A phenylalanine on a helix, with two isoleucines just along the same helix, is the most distinctive residue of this site, which also includes strands bearing aspartates. The target is a polymerase beta nucleotidyltransferase domain-containing protein from Candidatus Atribacteria bacterium RBG_16_35_8, and the binder is a nanobody.

Target sequence: MKATAVYKKREEEILDKIVSLLKEDIKPNRILLFGSRAVGKYNPGSDFDIAVDGKKIDVRRMRELKEKLEEVLGLHKVDIIFLESVDKEFENIILRRGKILYERCT

Starting nanobody: QVQLVESGGGLVQAGGSLRLSCAASGYTYSIYMYGWFRQAPGKEREGVAAMLVVSGTTLYADSVKGRFTISRDKGKNTVYLQMDSLKPEDTATYYCAAGSLDSGGPQYDHWGQGTQVTVSS

The predicted pose of the binder on its target:
């Protein structure tokens, strides 16, 4: 197995765990990956940039969620933003360039 | 309490360059995102560039992509906007803004006073 294939499989496993935790704690409408990992300009050590289409949670709950994520992420770090908290222009950029990881069925 | 202070605005000819600075002070540990915004007379304020604090990921409005660069000096808690190939349409008041994780309100919690950029033809 090539080193690239191992890193990609590991990335997918990490993303699945991130999605599972966010679904449980936030119950969002959508979860997106953005930043360097979404556009393929990353290295294996790059952080995860995650956007949530859902209700913003308070800082205490966010801290608790990040602690759970750190147990899953190992040495990687995660940025989590809520789409309702960013400017409309930047929200549109994230939606155009990001990858949908999860979307709630209506 | 977070304070943001912009500097570096001025008058410049089309095709020229300016570098804006935004010095952040106070309780900055909860800030997850910095942004630059601009507002021309009679227009709505618009986002220009943003940077996530942990990853350094940058976002740019289409109108400035390839011409403007947001960057940060980690040691000095200072955010920059390098503006190259300036056009008269870039004339506006430019604001530095920051978003914190502890806000229950809308987008950005902290704003600077703004700095004027005027681009002459």
């Amino acid at each position: 197995m090539k080193a690239t294939a191992v890193y990609k499989k590991r990335e997918e496993e990490i993303l699945d765990k991130i999605v599972s935790l966010l679904k449980e704690d936030i119950k969002p409408n959508r979860i997106l990956l953005f930043g360097s990992r979404a556009v393929g300009k990353y290295n294996p050590g790059s952080d995860f940039d995650i956007a949530v289409d859902g209700k913003k949670i308070d800082v205490r709950r966010m801290r608790e969620l990040k602690e759970k994520l750190e147990e899953v992420l190992g040495l990687h770090k995660v940025d989590i933003i809520f789409l309702e908290s960013v400017d409309k222009e930047f929200e549109n950029i994230i939606l155009r360039r990001g990858k949908i990881l999860y979307e709630r069925c209506t | 309490q977070v304070q943001l202070v912009e500097s570096g605005g001025g008058l410049v000819q089309a095709g020229g360059s300016l570098r804006l600075s935004c010095a952040a002070s106070g309780y900055t540990y909860s800030i997850y995102m910095y942004g630059w915004f601009r507002q021309a007379p009679g227009k709505e304020r618009e986002g220009v560039a943003a940077m996530l604090v942990v990853s350094g990921t940058t976002l740019y409005a289409d109108s400035v992509k390839g011409r403007f660069t947001i960057s940060r000096d980690k040691g000095k808690n200072t955010v920059y906007l390098q503006m190259d190939s300036l056009k008269p349409e870039d004339t506006a008041t430019y604001y530095c803004a920051a978003g914190s994780l502890d806000s229950g309100g809308p987008q950005y919690d902290h704003w600077g006073q703004g700095t004027q950029v005027t681009v002459s033809s």

All structures and binding effects here are model predictions, and none is an experimental finding. Numbering is sequential along each chain rather than by an antibody scheme. Each variant is made from the best design so far, called the baseline, and every replacement is in the binder.

## Variant 1

Q: The starting design has no reliable pose, so its contacts are unknown. What follows from Val53 to Thr in CDR2 and Leu101 to Trp in CDR3?

A: The variant is more likely to bind, by the model, and becomes the baseline. Trp101 rests against target Met62 and Arg63, while Thr53 makes no lasting contact. The broad indole may provide an anchor, though neither replacement is tested alone.

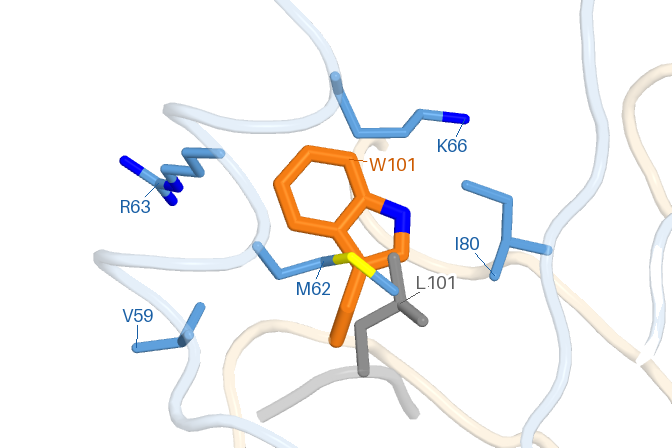
Leu101 to Trp near target Met62 and Arg63, with the old side chain gray, the new one orange and target residues blue. Dashes in these pictures mark polar contacts in a single prediction; the text follows the consensus of the predictions, so the two can differ.

## Variant 2

Q: Tyr29 in CDR1 has no regular contact, while Ser55 in CDR2 hydrogen-bonds to target Asp49 and Asp79. How do Tyr29 to Phe and Ser55 to Asn fare?

A: Predicted affinity is far lower, and no dependable pose remains. Asparagine may fit poorly where a short hydroxyl served both carboxylates, but Phe29 could also contribute.

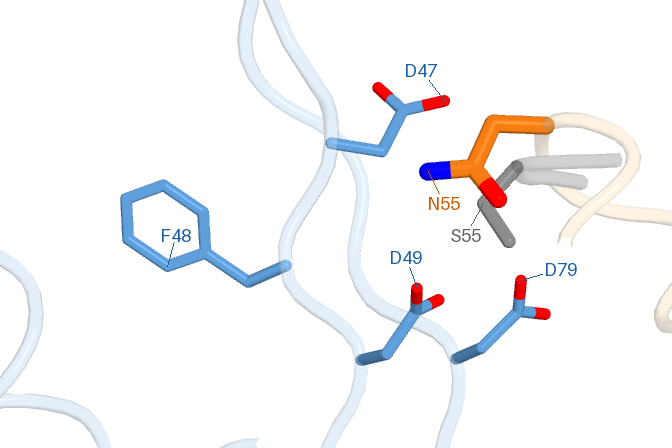
Ser55 to Asn beside target Asp49 and Asp79.

## Variant 3

Q: Tyr32 in CDR1 lies against target Ile81, and Gln107 in CDR3 grazes target Lys56 and Ser85. What do Tyr32 to Asn and Gln107 to Ser do?

A: The modelled interface improves, and both are carried forward. Asn32 hydrogen-bonds to the backbone of target Ile80. Ser107 settles against target Ser85, with a bond between their backbones. Smaller side chains may allow a closer approach.

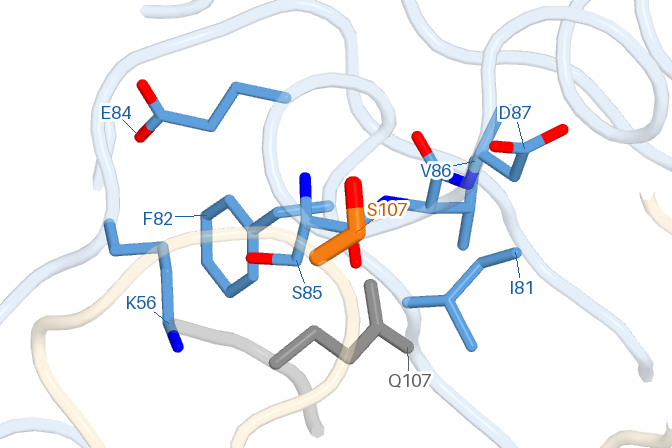
Gln107 to Ser near target Lys56 and Ser85.

## Variant 4

Q: In CDR3, Asp102 touches target Val59, and Ser107 has its backbone bond to target Ser85. What comes of Asp102 to Ser with Ser107 to Arg?

A: This is a much poorer predicted binder, with no settled pose. The pair makes the loop more positive near a target stretch rich in lysine and arginine, a possible cause of repulsion.

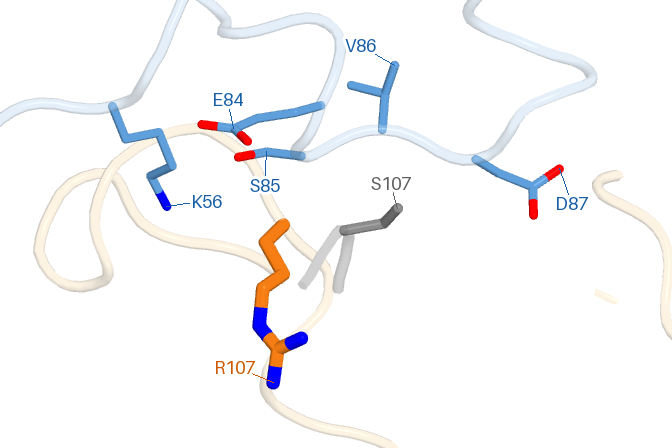
Ser107 to Arg near target Glu84, Ser85 and Asp87.

## Variant 5

Q: Ser55 bonds to target Asp49 and Asp79, reaching the latter through backbone as well. What is the effect of Ser55 to Glu alone?

A: It is predicted to weaken binding greatly, and the model cannot place the binder reliably. Glutamate probably brings a negative charge against both aspartates while removing the hydroxyl they accepted.

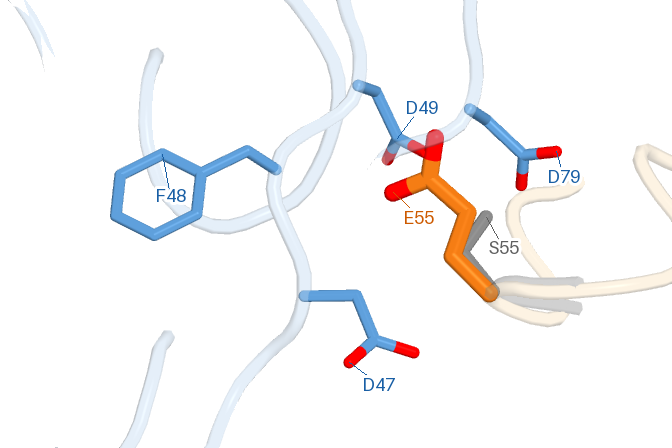
Ser55 to Glu among target Asp47, Asp49 and Asp79.

## Variant 6

Q: Tyr108 in CDR3 packs against target Phe90. How does Tyr108 to His compare?

A: Predicted affinity is far higher, and this becomes the baseline. His108 hydrogen-bonds to target Asp87. Trp101 leaves target Arg63, gaining contact with Ile81 and a backbone bond with Phe82, and binder Ala61 meets target Glu89. Binder Met33 and Asp102 lose contact with target Val86 and Val59, respectively. The smaller, polar ring seems to suit the aspartate and let CDR3 reseat.

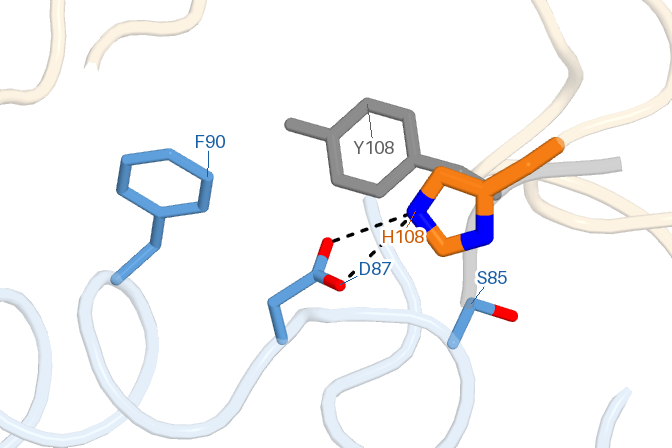
Tyr108 to His near target Asp87 and Phe90.

## Variant 7

Q: In CDR3, Ser103 lies against target Val59 and Met62, and Gly104 shares a backbone bond with target Ile57. What happens with Ser103 to Asp and Gly104 to Asp?

A: The modelled interface deteriorates sharply. Asp103 makes a backbone-mediated bond to target Lys56, which Asp104 only brushes. Trp101 moves from target Ile81 and Phe82 toward Met62 and Lys66. A run of aspartates may distort the loop.

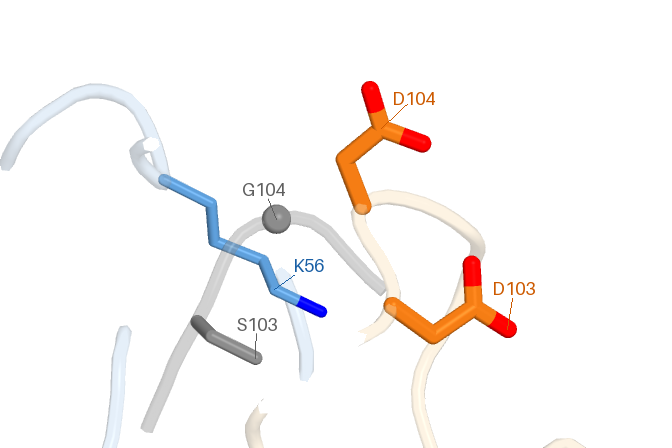
Ser103 to Asp and Gly104 to Asp near target Lys56.

## Variant 8

Q: Gly104 bonds to target Ile57, backbone to backbone. What does Gly104 to Leu do by itself?

A: The variant is less likely to bind, by the model. Leu104 finds no stable partner, Trp101 loses its bond with target Phe82, and Leu52 leaves target Ile81. The turn probably depends on glycine's small size or flexibility.

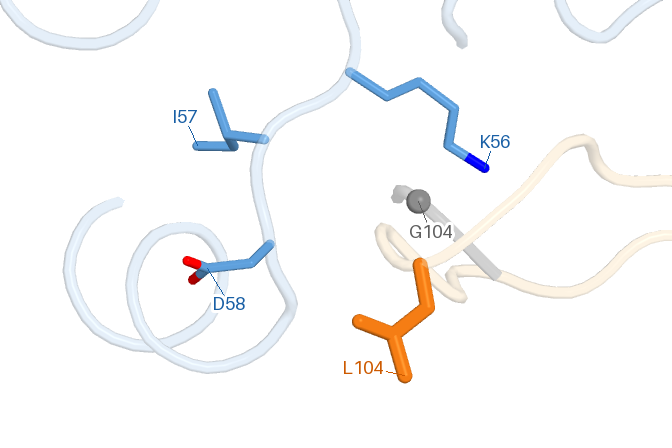
Gly104 to Leu beside target Lys56, Ile57 and Asp58.

## Variant 9

Q: Leu52 in CDR2 packs against target Phe34, Asp79 and Ile81, and the backbone of Gly105 in CDR3 bonds to target Lys56. How do Leu52 to Thr and Gly105 to Asp fare?

A: Together they are predicted to weaken binding substantially. Thr52 hydrogen-bonds to target Asp79, Asp105 skims target Val59, and Trp101 loses its bond to the backbone of target Ser85. The new polar contact apparently cannot offset lost packing and an altered loop.

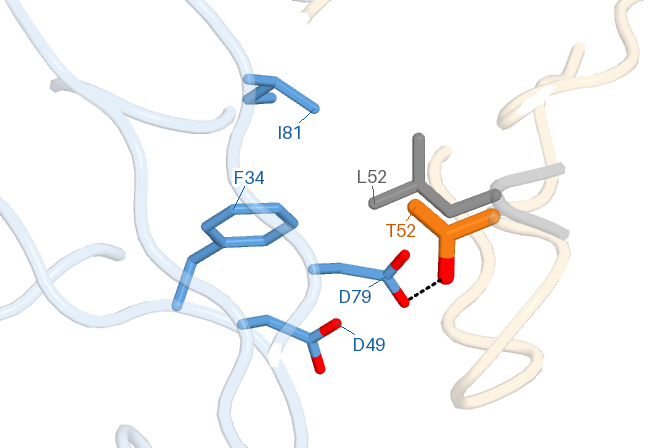
Leu52 to Thr near target Phe34, Asp79 and Ile81.

## Variant 10

Q: In CDR2, Thr57 touches target Phe34 and hydrogen-bonds to Asp49, while Leu59 nestles against target Phe34, Phe90 and Ile94. What results from Thr57 to Ile and Leu59 to Phe?

A: Predicted affinity is much lower, and the pose becomes uncertain. Isoleucine lacks the hydroxyl for the aspartate, and phenylalanine may crowd the hydrophobic patch. Either could be responsible.

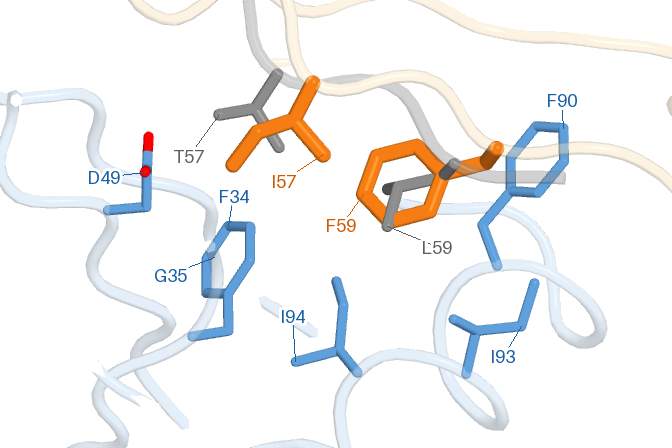
Thr57 to Ile and Leu59 to Phe near target Phe34, Asp49, Phe90 and Ile94.

## Variant 11

Q: Leu52 covers target Phe34, Asp79 and Ile81, and Gly104 pairs with the backbone of target Ile57. What about Leu52 to Arg with Gly104 to Asn?

A: By the model, binding is far less likely, and no trustworthy pose emerges. Despite the nearby aspartate, arginine may suit this largely nonpolar spot poorly, and the loop also loses a glycine.

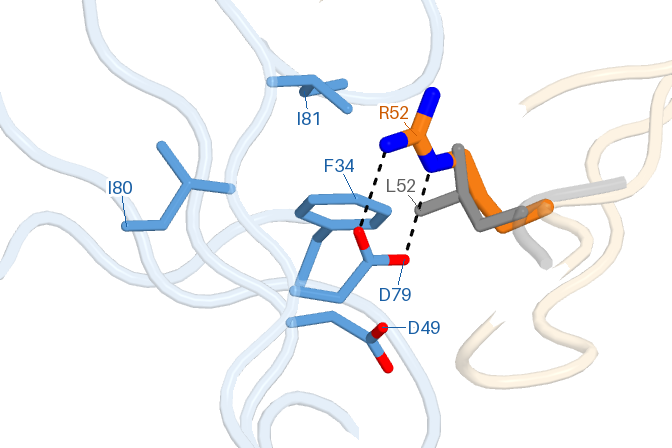
Leu52 to Arg near target Phe34, Asp79 and Ile81.

## Variant 12

Q: Ser103 contacts target Val59 and Met62, and Ser107 rests on target Ser85. What do Ser103 to Asn and Ser107 to Arg bring?

A: The result is a far poorer predicted binder. Asn103 hardly reaches target Val59, Arg107 has no consistent contact, and Trp101 slips from target Ile81 and Phe82 toward Met62. Added bulk may unseat CDR3.

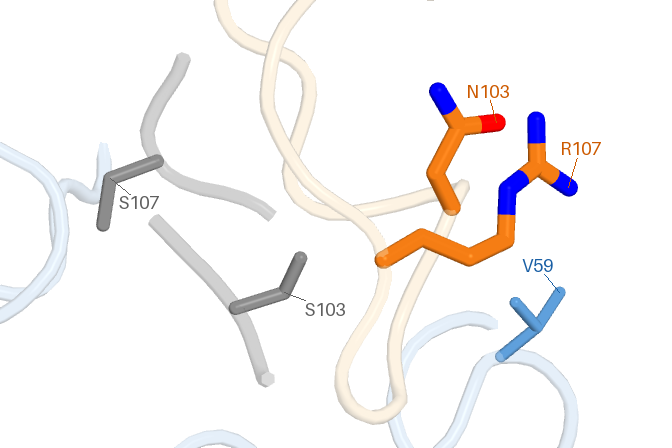
Ser103 to Asn and Ser107 to Arg, with target Val59.

## Variant 13

Q: Asn32 now only grazes target Asp79, Ile80 and Ile81, and Asp102 forms a salt bridge with target Lys66. How do Asn32 to Ile and Asp102 to Leu compare?

A: The modelled interface deteriorates greatly, and the pose shifts. Ile32 brushes target Ile80, Leu102 leans on target Val59, and Trp101 loses target Ile81 and Phe82. The salt bridge may have helped orient the loop, though its loss is not isolated.

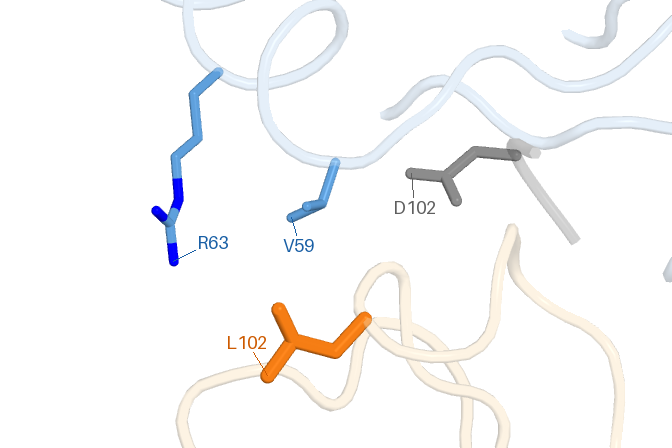
Asp102 to Leu near target Val59 and Arg63.

## Variant 14

Q: Ala50 in CDR2 sits against target Phe90, and Leu59 against target Phe34, Phe90 and Ile94. What follows from Ala50 to Thr and Leu59 to Ile?

A: Predicted affinity falls steeply, leaving no reliable pose. Both new side chains branch next to the backbone, which may spoil a close fit around the target's phenylalanines.

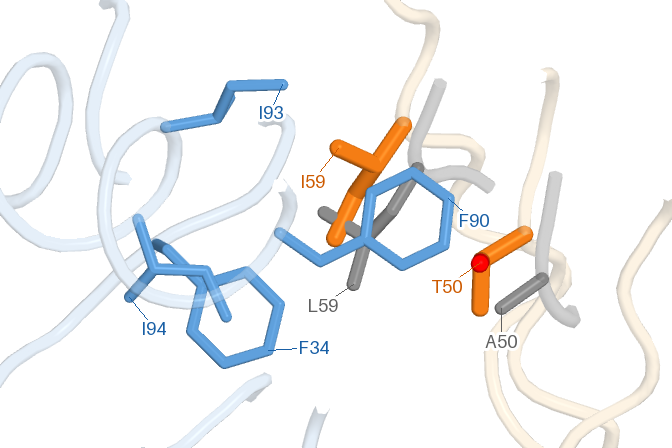
Ala50 to Thr and Leu59 to Ile near target Phe34, Phe90 and Ile94.

## Variant 15

Q: Ser103 meets target Val59 and Met62, and Ser107 meets target Ser85. What is the effect of Ser103 to Gly and Ser107 to Ala?

A: Predicted affinity is about the same, so the baseline stays. Gly103 lightly touches target Lys56, Ile57, Val59 and Phe82, while Ala107 has no lasting contact. Gly104 loses its bond with target Ile57, and Asp102 gains packing against target Lys66. Neither serine hydroxyl, nor that backbone bond, appears essential.

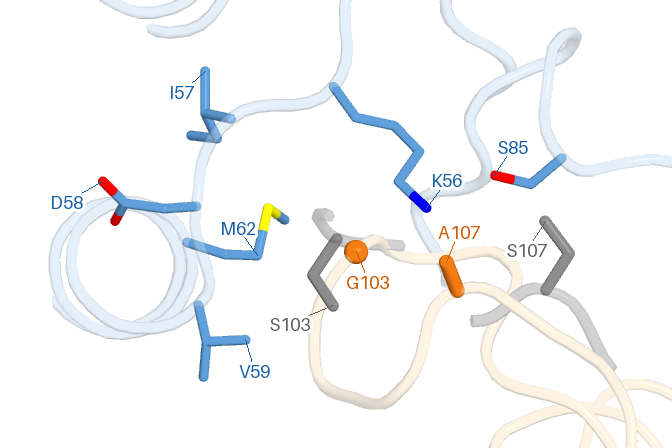
Ser103 to Gly and Ser107 to Ala near target Val59, Met62 and Ser85.

## Variant 16

Q: Ser55 bonds to target Asp49 and Asp79. Trp101 packs against target Ile81, Ser85, Val86 and Phe90 and bonds to the backbones of Phe82 and Ser85. How do Ser55 to Thr and Trp101 to Phe fare?

A: They are predicted to weaken binding. Thr55 keeps the hydrogen bonds and adds packing, including on target Asp47 and Val78, but Phe101 relocates to target Met62 and Lys66. Losing the indole, with its breadth and hydrogen-bond donor, is the likelier cause.

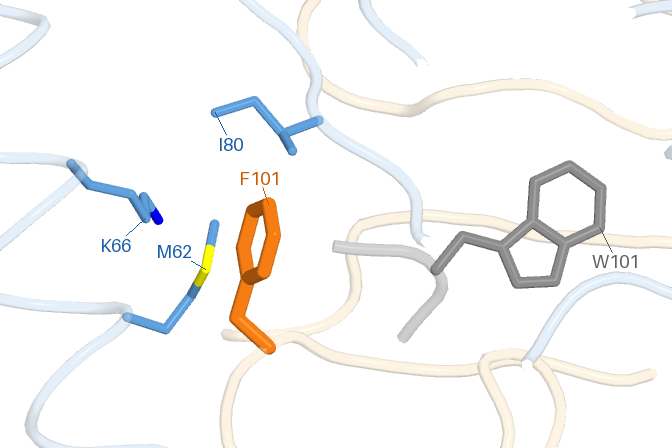
Trp101 to Phe near target Met62 and Lys66.

## Variant 17

Q: The backbone of Gly105 bonds to target Lys56. What does Gly105 to Tyr do?

A: The variant is much less likely to bind, by the model. Tyr105 lies against target Lys56, but Trp101 loses its packing on target Ile81 and its bonds to Phe82 and Ser85. A side chain here probably reshapes the loop and dislodges the tryptophan.

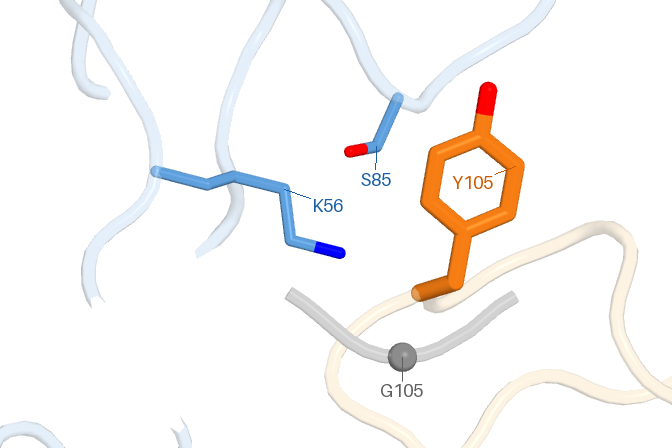
Gly105 to Tyr near target Lys56 and Ser85.

## Variant 18

Q: Trp101 sits among target Ile81, Phe82, Ser85, Val86 and Phe90, and Ser107 touches target Ser85. What comes of Trp101 to Leu with Ser107 to Arg?

A: This is a poorer predicted binder. Arg107 still touches target Ser85, but Leu101 holds no steady contact, and Leu52 and Ser103 lose target Ile81 and Val59, respectively. Leucine seems too small to stand in for the indole, though arginine may share the cost.

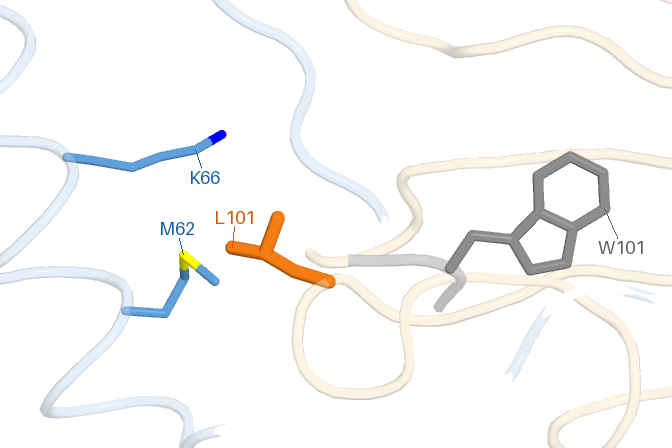
Trp101 to Leu, with target Met62 and Lys66.

## What this target wants

The best design is variant 6, carrying Tyr32 to Asn, Val53 to Thr, Leu101 to Trp, Gln107 to Ser and Tyr108 to His. It is a far better predicted binder than the start, with a confidently modelled interface.

Final sequence: QVQLVESGGGLVQAGGSLRLSCAASGYTYSINMYGWFRQAPGKEREGVAAMLTVSGTTLYADSVKGRFTISRDKGKNTVYLQMDSLKPEDTATYYCAAGSWDSGGPSHDHWGQGTQVTVSS

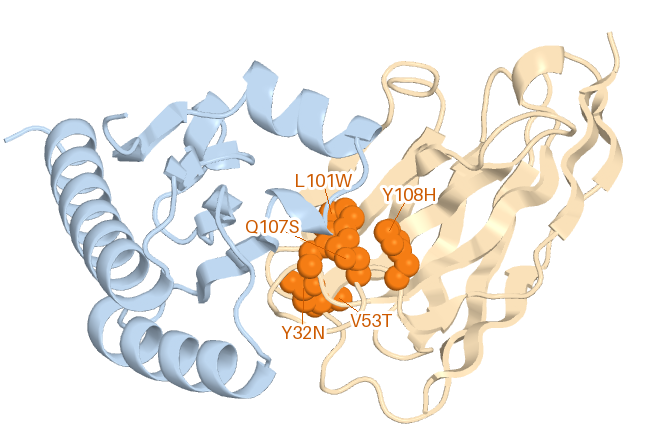
The final complex, with the target pale blue, the binder pale orange and side chains that differ from the start as orange spheres.

In CDR3, the predictions favor tryptophan at 101 against target Ile81, Val86 and Phe90, and histidine at 108 to bond with target Asp87. They favor glycines at 104 and 105, small residues at 103 and 107, and probably aspartate at 102 opposite target Lys66.

In CDR2, they favor keeping Ala50, Leu52 and Leu59 on the hydrophobic surface formed by target Phe34, Ile81, Phe90 and Ile94, with small hydroxyl side chains at 55 and 57 facing the target's aspartates. Most of this evidence comes from paired replacements. The framework also takes part, with binder Phe37 on target Phe90 and binder Asp62 bridging to target Arg96.

The predictions disfavor negative charge at 55, bulk in the CDR3 turn, and new contacts that come at the expense of Trp101's seat.